Engineer: The target is Skt5p from Rhizophagus irregularis: MMLGYCYNNGIGTKINKQKAFELYQNAAILGDDTAQFNLALMYEEGDGITKDIGKAIYWYEKSAKQGDQDAQIKLKNLKKNK

The starting antibody Fv, numbered sequentially along each chain, is: VH: QVQLQESGPGLVKPSETLSLTCTVSGFSVTDYDLHWVRQAPGKGLEWLGVITMYGSTHYNTPFTSRLTISVDTSKNQFSLKLSSVTAADTAVYYCAREDIWGFDHWGQGTLVTVSS VL: EIVLTQSPDFQSVTPKEKVTITCRASQSVSNYVHWYQQKPDQSPKLLIKHGSTLASGIPSRFSGSGSGTDFTLTINSLEAEDAATYYCQQDLSNPWTFGQGTKLEIK

The two are predicted to dock like this:
Amino acid sequence: MMLGYCYNNGIGTKINKQKAFELYQNAAILGDDTAQFNLALMYEEGDGITKDIGKAIYWYEKSAKQGDQDAQIKLKNLKKNK
Amino acid sequence: QVQLQESGPGLVKPSETLSLTCTVSGFSVTDYDLHWVRQAPGKGLEWLGVITMYGSTHYNTPFTSRLTISVDTSKNQFSLKLSSVTAADTAVYYCAREDIWGFDHWGQGTLVTVSS
Amino acid sequence: EIVLTQSPDFQSVTPKEKVTITCRASQSVSNYVHWYQQKPDQSPKLLIKHGSTLASGIPSRFSGSGSGTDFTLTINSLEAEDAATYYCQQDLSNPWTFGQGTKLEIK
Repeated sequence: MMLGYCYNNGIGTKINKQKAFELYQNAAILGDDTAQFNLALMYEEGDGITKDIGKAIYWYEKSAKQGDQDAQIKLKNLKKNK
Repeated sequence: QVQLQESGPGLVKPSETLSLTCTVSGFSVTDYDLHWVRQAPGKGLEWLGVITMYGSTHYNTPFTSRLTISVDTSKNQFSLKLSSVTAADTAVYYCAREDIWGFDHWGQGTLVTVSS
Repeated sequence: EIVLTQSPDFQSVTPKEKVTITCRASQSVSNYVHWYQQKPDQSPKLLIKHGSTLASGIPSRFSGSGSGTDFTLTINSLEAEDAATYYCQQDLSNPWTFGQGTKLEIK
């Protein structure tokens, strides 16, 4: 989780978005709710990976079911814009 | 269009393994969480388990030692195996797709009878 | 395990009446309750998702309400084709569970 944050936010000029994606995906599959939320953000924005709103919603929902309030807010907003 | 179809033997002997396949079309098995649900004759719906789009499985508590759900991405199918069956496993078996909130598409169901 | 208890188990209703079916969860499920209709010899059909959202293709006489532990499916102006068994389902917590069903008949 912390390693994914460091890669995603970059230090200096070298951001490894693909490494961040891989770390978040592995943690998300294992059930880490913060990783699920961050992976959903990457899919929603297309940050380091092709934008995919369907997968963003999938991971936001997994995070929201664990009580992540930011994920719940994101889901509400995404359904409103549909 | 989105379709799910169960297939497999309708008659299984006690103590043997019940094996079913769900063939899907109109979507990829890697894009949705996929479920098995059963219904004993005249009874309600019973959730058996799920295989997620990433291959993780979760099973209902009574079935954790007997149930295996798997996916074959090359055939766009997912499968159920239930070992050591008894007459209590006689039911209509459904495969179903989860679209975030609820099961939006179901197969037509297949009756499996466990009998000597 | 979260137990869903529906009420009533069975109801016989006159056409055009309003029908209310309840689903009570043994612990809070937030809005993670979905409703299904099942006619004899058919697969279940999703009616209401996430407490109150109408599923695609479902007539507007169906509605859902509630959150937490108490949920309601409402059918306004019942039609003969609505004779079926209705199930609530929660997917907040493993294992996913269904209510025992409410059989609805038309007089």

Analyst: Every structure and outcome here is a computed prediction, with no experimental confirmation.

Engineer: Suppose the first round introduces tyrosine in place of VH Trp101. What happens to binding?

Analyst: Predicted binding decreases. In CDR-H3, the tryptophan hydrogen-bonds to target Glu61 and rests against both it and target Lys79. The tyrosine variant has no reliable placement, so the cause is unclear. The starting design remains the incumbent.

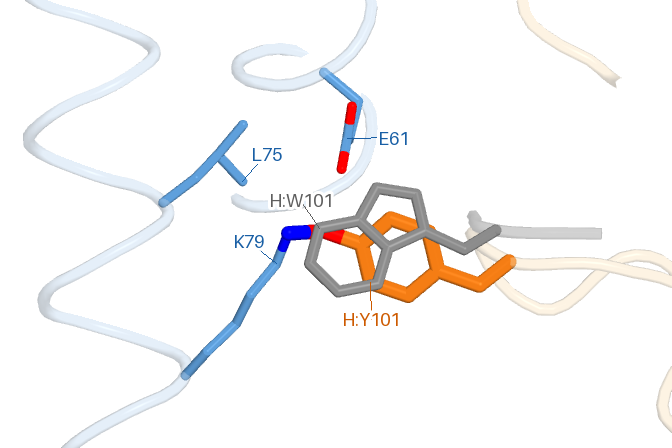
Tyrosine (orange) in place of VH Trp101 (gray), with target Glu61, Leu75 and Lys79 in blue. Each close-up shows one of several predicted models, with close polar atoms joined by dashes; the text counts only contacts that most of the models share.

Engineer: Should that same replacement go in together with serine in place of VH Asp31 and valine in place of VH Leu34?

Analyst: Yes; the trio seems to boost predicted binding and becomes the incumbent. VH Tyr101 keeps the hydrogen bond and packing with target Glu61, while target Lys79 now hydrogen-bonds to VL His50. Neither CDR-H1 position contacts the target steadily, before or after. Since tyrosine alone fares worse, they may act indirectly, but neither can be singled out.

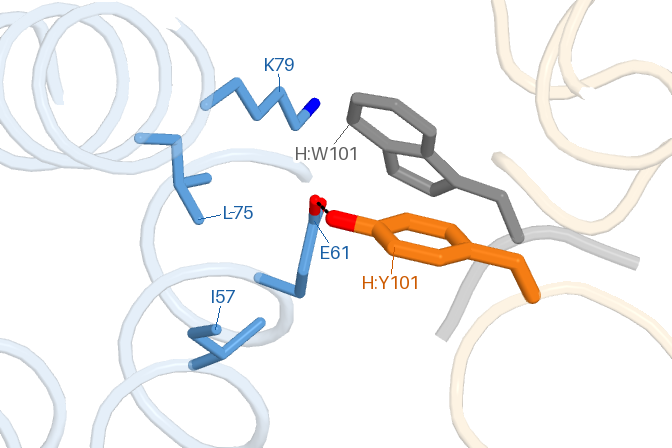
Tyrosine in place of VH Trp101, with target Ile57, Glu61, Leu75 and Lys79.

Engineer: How does the interaction change with isoleucine in place of VH Met53, methionine in place of VH Tyr54 and tyrosine in place of VH Ile100?

Analyst: The modelled interaction is greatly diminished. All three original residues lie against target Tyr58. VH Tyr54 also meets target Gln25, Ile29 and Trp59, and VH Ile100 meets target Ile57 and Glu61. The variant cannot be placed confidently, possibly because this largely hydrophobic patch needs a close match in shape.

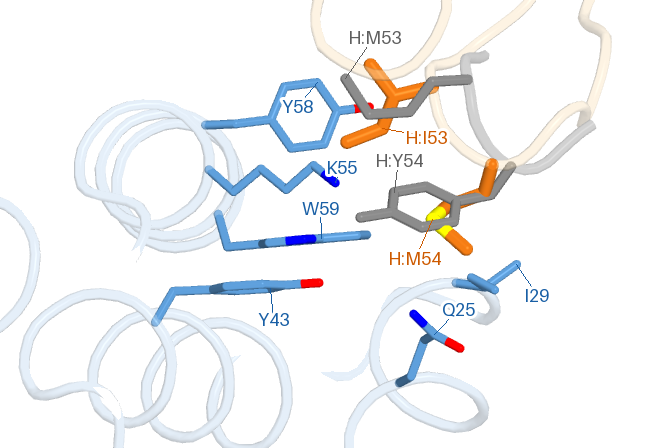
Methionine in place of VH Tyr54 and isoleucine in place of VH Met53, with target Ile29, Tyr58 and Trp59.

Engineer: Does the antibody bind better with lysine in place of VH Ser56?

Analyst: No, it is predicted to bind far worse. This CDR-H2 serine only grazes target Ile29, and with lysine no dependable arrangement emerges. A long, positive side chain may be unwelcome beside that nonpolar residue.

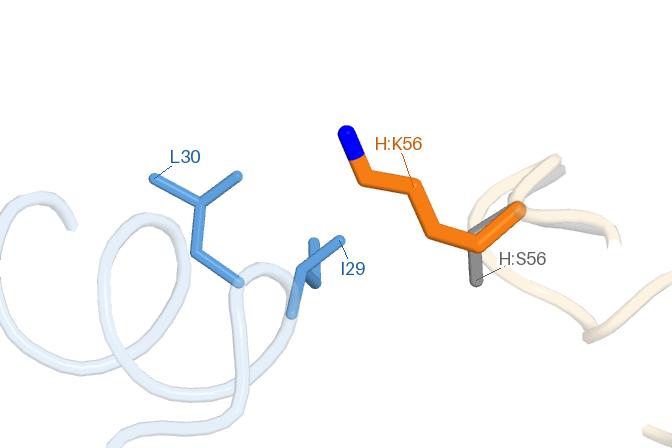
Lysine in place of VH Ser56, overlaid on the incumbent's pose, with target Ile29 and Leu30.

Engineer: What happens with threonine in place of VH Ser56, valine in place of VH Ile100 and tyrosine in place of VL Asp91?

Analyst: Expected binding drops sharply, and the docking is uncertain. In CDR-L3, VL Asp91 holds target Lys65 through a salt bridge and a backbone hydrogen bond. Tyrosine removes the charge, while valine offers less bulk against target Ile57, Tyr58 and Glu61. Either could hurt, though this round cannot separate the three replacements.

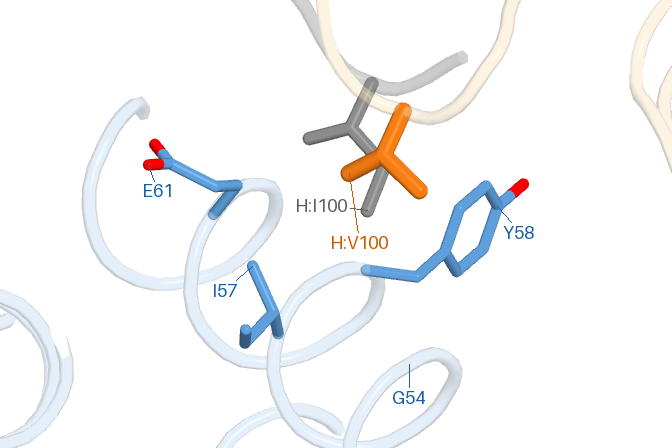
Valine in place of VH Ile100, overlaid on the incumbent's pose, with target Gly54, Ile57, Tyr58 and Glu61.

Engineer: Should arginine go in place of VH Ser56?

Analyst: No; it seems to undermine predicted binding severely. The serine's faint contact with target Ile29 gives way to an unresolved complex. As with lysine, length or positive charge is a plausible cause.

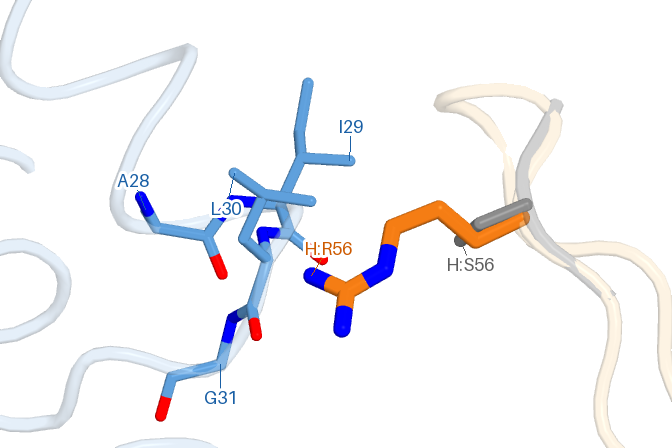
Arginine in place of VH Ser56, overlaid on the incumbent's pose, with target Ala28, Ile29, Leu30 and Gly31.

Engineer: State how the interaction changes with aspartate in place of VH Ser31, alanine in place of VL Gly51 and lysine in place of VL Ser93.

Analyst: The computed interaction is much diminished. None of the replaced residues has a stable partner on the target, and the variant has no trustworthy geometry, so contacts do not explain the loss.

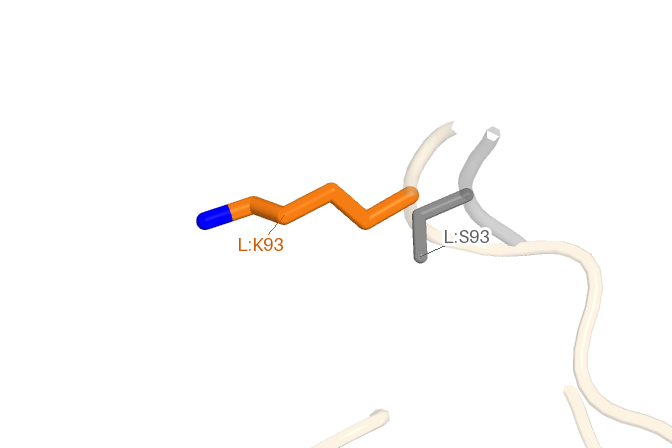
Lysine in place of VL Ser93, with no target residue near enough to draw.

Engineer: Is binding better with arginine in place of VH Ser56, tryptophan in place of VH Tyr101 and asparagine in place of VL Ser30?

Analyst: No, it is modelled as far worse, with no settled orientation. In the incumbent, VH Tyr101 engages target Glu61, while VL Ser30 makes no lasting contact. The arginine is damaging by itself, so this says little about its companions.

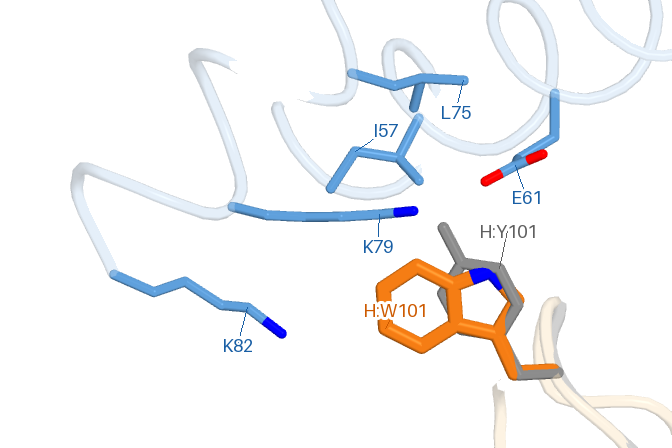
Tryptophan in place of VH Tyr101, overlaid on the incumbent's pose, with target Ile57, Glu61, Leu75 and Lys79.

Engineer: What happens with methionine in place of VH Tyr54 alone?

Analyst: Predicted binding decreases steeply. The tyrosine nestles against target Gln25, Ile29, Tyr58 and Trp59, and hydrogen-bonds to the last. With methionine, the placement is doubtful. A flexible chain probably cannot stand in for that broad aromatic ring.

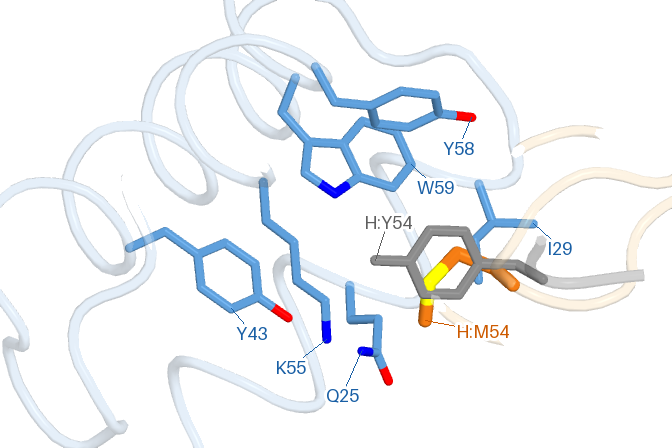
Methionine in place of VH Tyr54, with target Gln25, Ile29, Tyr58 and Trp59.

Engineer: Should the design take aspartate in place of VH Thr52, serine in place of VL Asn31 and lysine in place of VL Ser93?

Analyst: No; together they seem to undermine expected binding. The aspartate only brushes target Tyr58, as the threonine does, and neither VL position engages the target steadily. VH Tyr101 even gains a hydrogen bond and packing with target Lys79, so the contacts leave the decline unexplained.

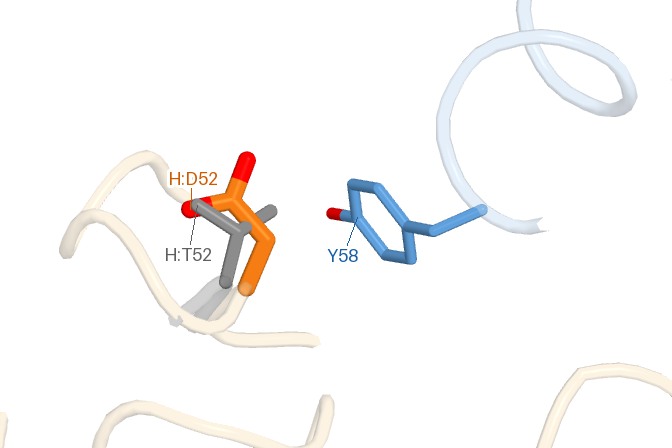
Aspartate in place of VH Thr52, with target Tyr58.

Engineer: How does glutamine in place of VH His58 alter the interaction?

Analyst: The predicted interaction is enhanced, and the glutamine joins the incumbent. Neither residue at this CDR-H2 position touches the target consistently, so the benefit is presumably indirect.

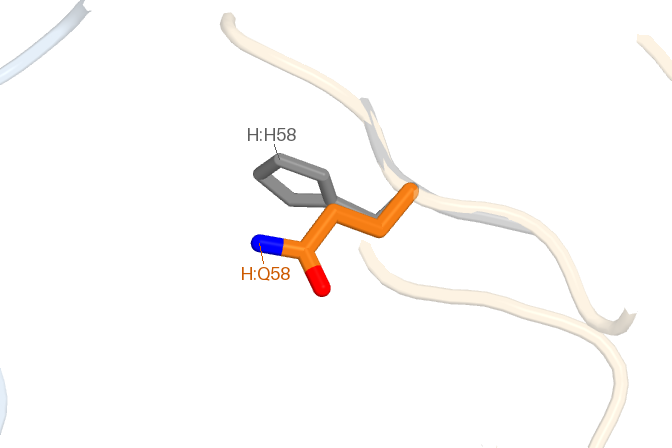
Glutamine in place of VH His58, with no target residue close enough to show.

Engineer: Does it bind better with tryptophan in place of VH Asp33, valine in place of VH Thr52 and leucine in place of VH Ile100?

Analyst: No, computed binding is far worse, and no convincing complex appears. VH Asp33 forms a salt bridge with target Lys62, and both hydrogen-bonds to and leans on target Tyr58. Bulky, neutral tryptophan cannot keep that bridge, though the other replacements, both beside target Tyr58, may share the blame.

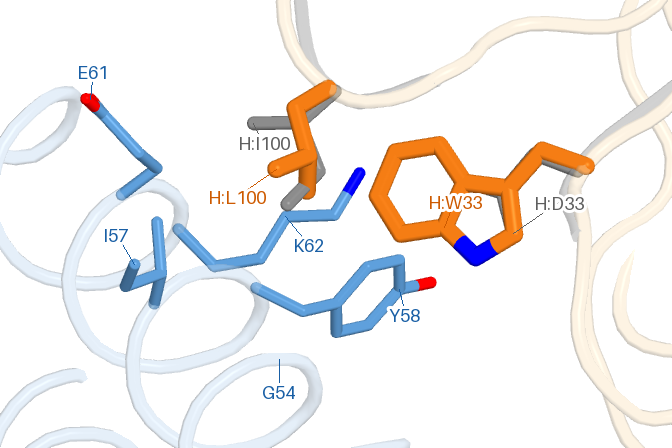
Leucine in place of VH Ile100 and tryptophan in place of VH Asp33, overlaid on the incumbent's pose, with target Ile57, Tyr58, Glu61 and Lys62.

Engineer: What happens with phenylalanine in place of VH Tyr54, alanine in place of VH Tyr101 and proline in place of VL Tyr32?

Analyst: Modelled binding falls heavily, leaving the pose uncertain. VH Tyr101 and VL Tyr32 both hydrogen-bond to target Glu61, and the latter also lies against target Lys65. Removing both rings plausibly costs much of that grip. Phenylalanine keeps the ring at VH position 54 but lacks the hydroxyl; its separate effect is unknown.

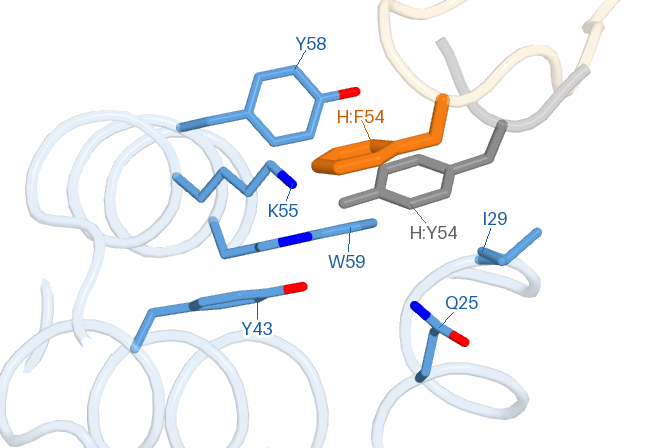
Phenylalanine in place of VH Tyr54, with target Gln25, Ile29, Tyr58 and Trp59.

Engineer: Should lysine go in place of VL Ser93 on its own?

Analyst: Optional; predicted binding seems unaffected, and the incumbent keeps serine. Neither residue has a regular target contact. The earlier losses involving this lysine therefore probably depend on the accompanying replacements.

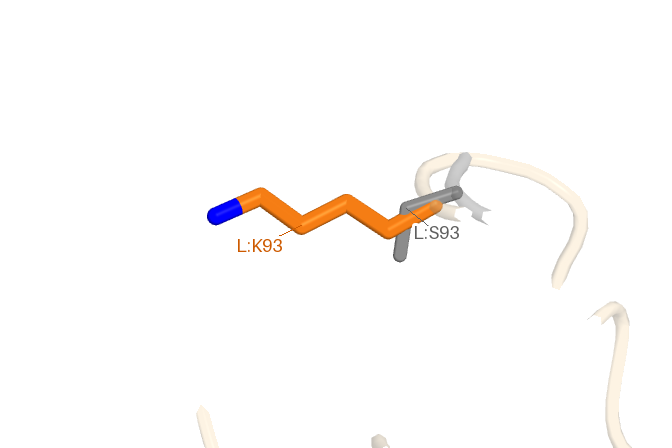
Lysine in place of VL Ser93, with no target residue within drawing range.

Engineer: State how the interaction changes with leucine in place of VH Val34, glutamate in place of VH Thr52 and glutamate in place of VL Asn31.

Analyst: The computed interaction is enhanced, making this the incumbent. Where threonine skims target Tyr58, VH Glu52 forms a salt bridge with target Lys62, perhaps because it reaches farther than aspartate. VH Ser56 gains a hydrogen bond to the backbone of target Ile29, while VH Tyr54 loses its hydrogen bond to target Trp59. The other two positions still lack steady contacts. The bridge is a plausible contributor, but no variant isolates it.

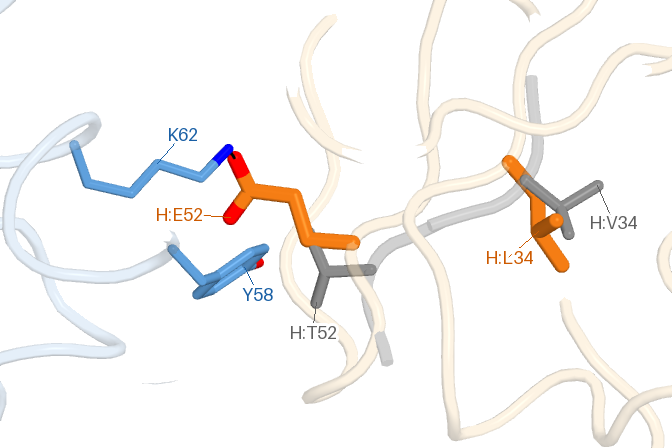
Glutamate in place of VH Thr52 and leucine in place of VH Val34, with target Tyr58 and Lys62.

Engineer: Which design ranks best overall?

Analyst: That incumbent, which is predicted to bind far better than the start. It carries VH Ser31, Glu52, Gln58 and Tyr101 plus VL Glu31, with VH Leu34 restored: VH: QVQLQESGPGLVKPSETLSLTCTVSGFSVTSYDLHWVRQAPGKGLEWLGVIEMYGSTQYNTPFTSRLTISVDTSKNQFSLKLSSVTAADTAVYYCAREDIYGFDHWGQGTLVTVSS VL: EIVLTQSPDFQSVTPKEKVTITCRASQSVSEYVHWYQQKPDQSPKLLIKHGSTLASGIPSRFSGSGSGTDFTLTINSLEAEDAATYYCQQDLSNPWTFGQGTKLEIK

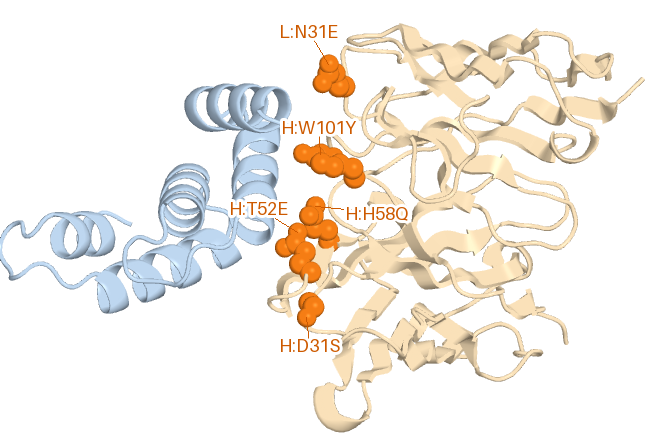
The whole final complex, with the target pale blue, the antibody pale orange and side chains that differ from the start as orange spheres.

Engineer: What does this target want from a binder?

Analyst: The predictions favor a closely fitted hydrophobic center with acidic partners for the nearby lysines. VH Met53, an aromatic VH Tyr54 and VH Ile100 cover the helical surface around target Tyr58. VH Asp33 and Glu52 pair with target Lys62, and VL Asp91 with target Lys65, which VL Leu92 also flanks. VH Tyr101 and VL Tyr32 supply rings and hydrogen bonds for target Glu61, while VL His50 hydrogen-bonds to target Lys79.

They favor keeping a small serine at VH position 56, avoiding lysine or arginine there, and avoiding methionine at VH position 54. Combinations that disturb VH Asp33, VH Ile100, VL Tyr32 or VL Asp91 also fare badly, though none of those positions is changed alone.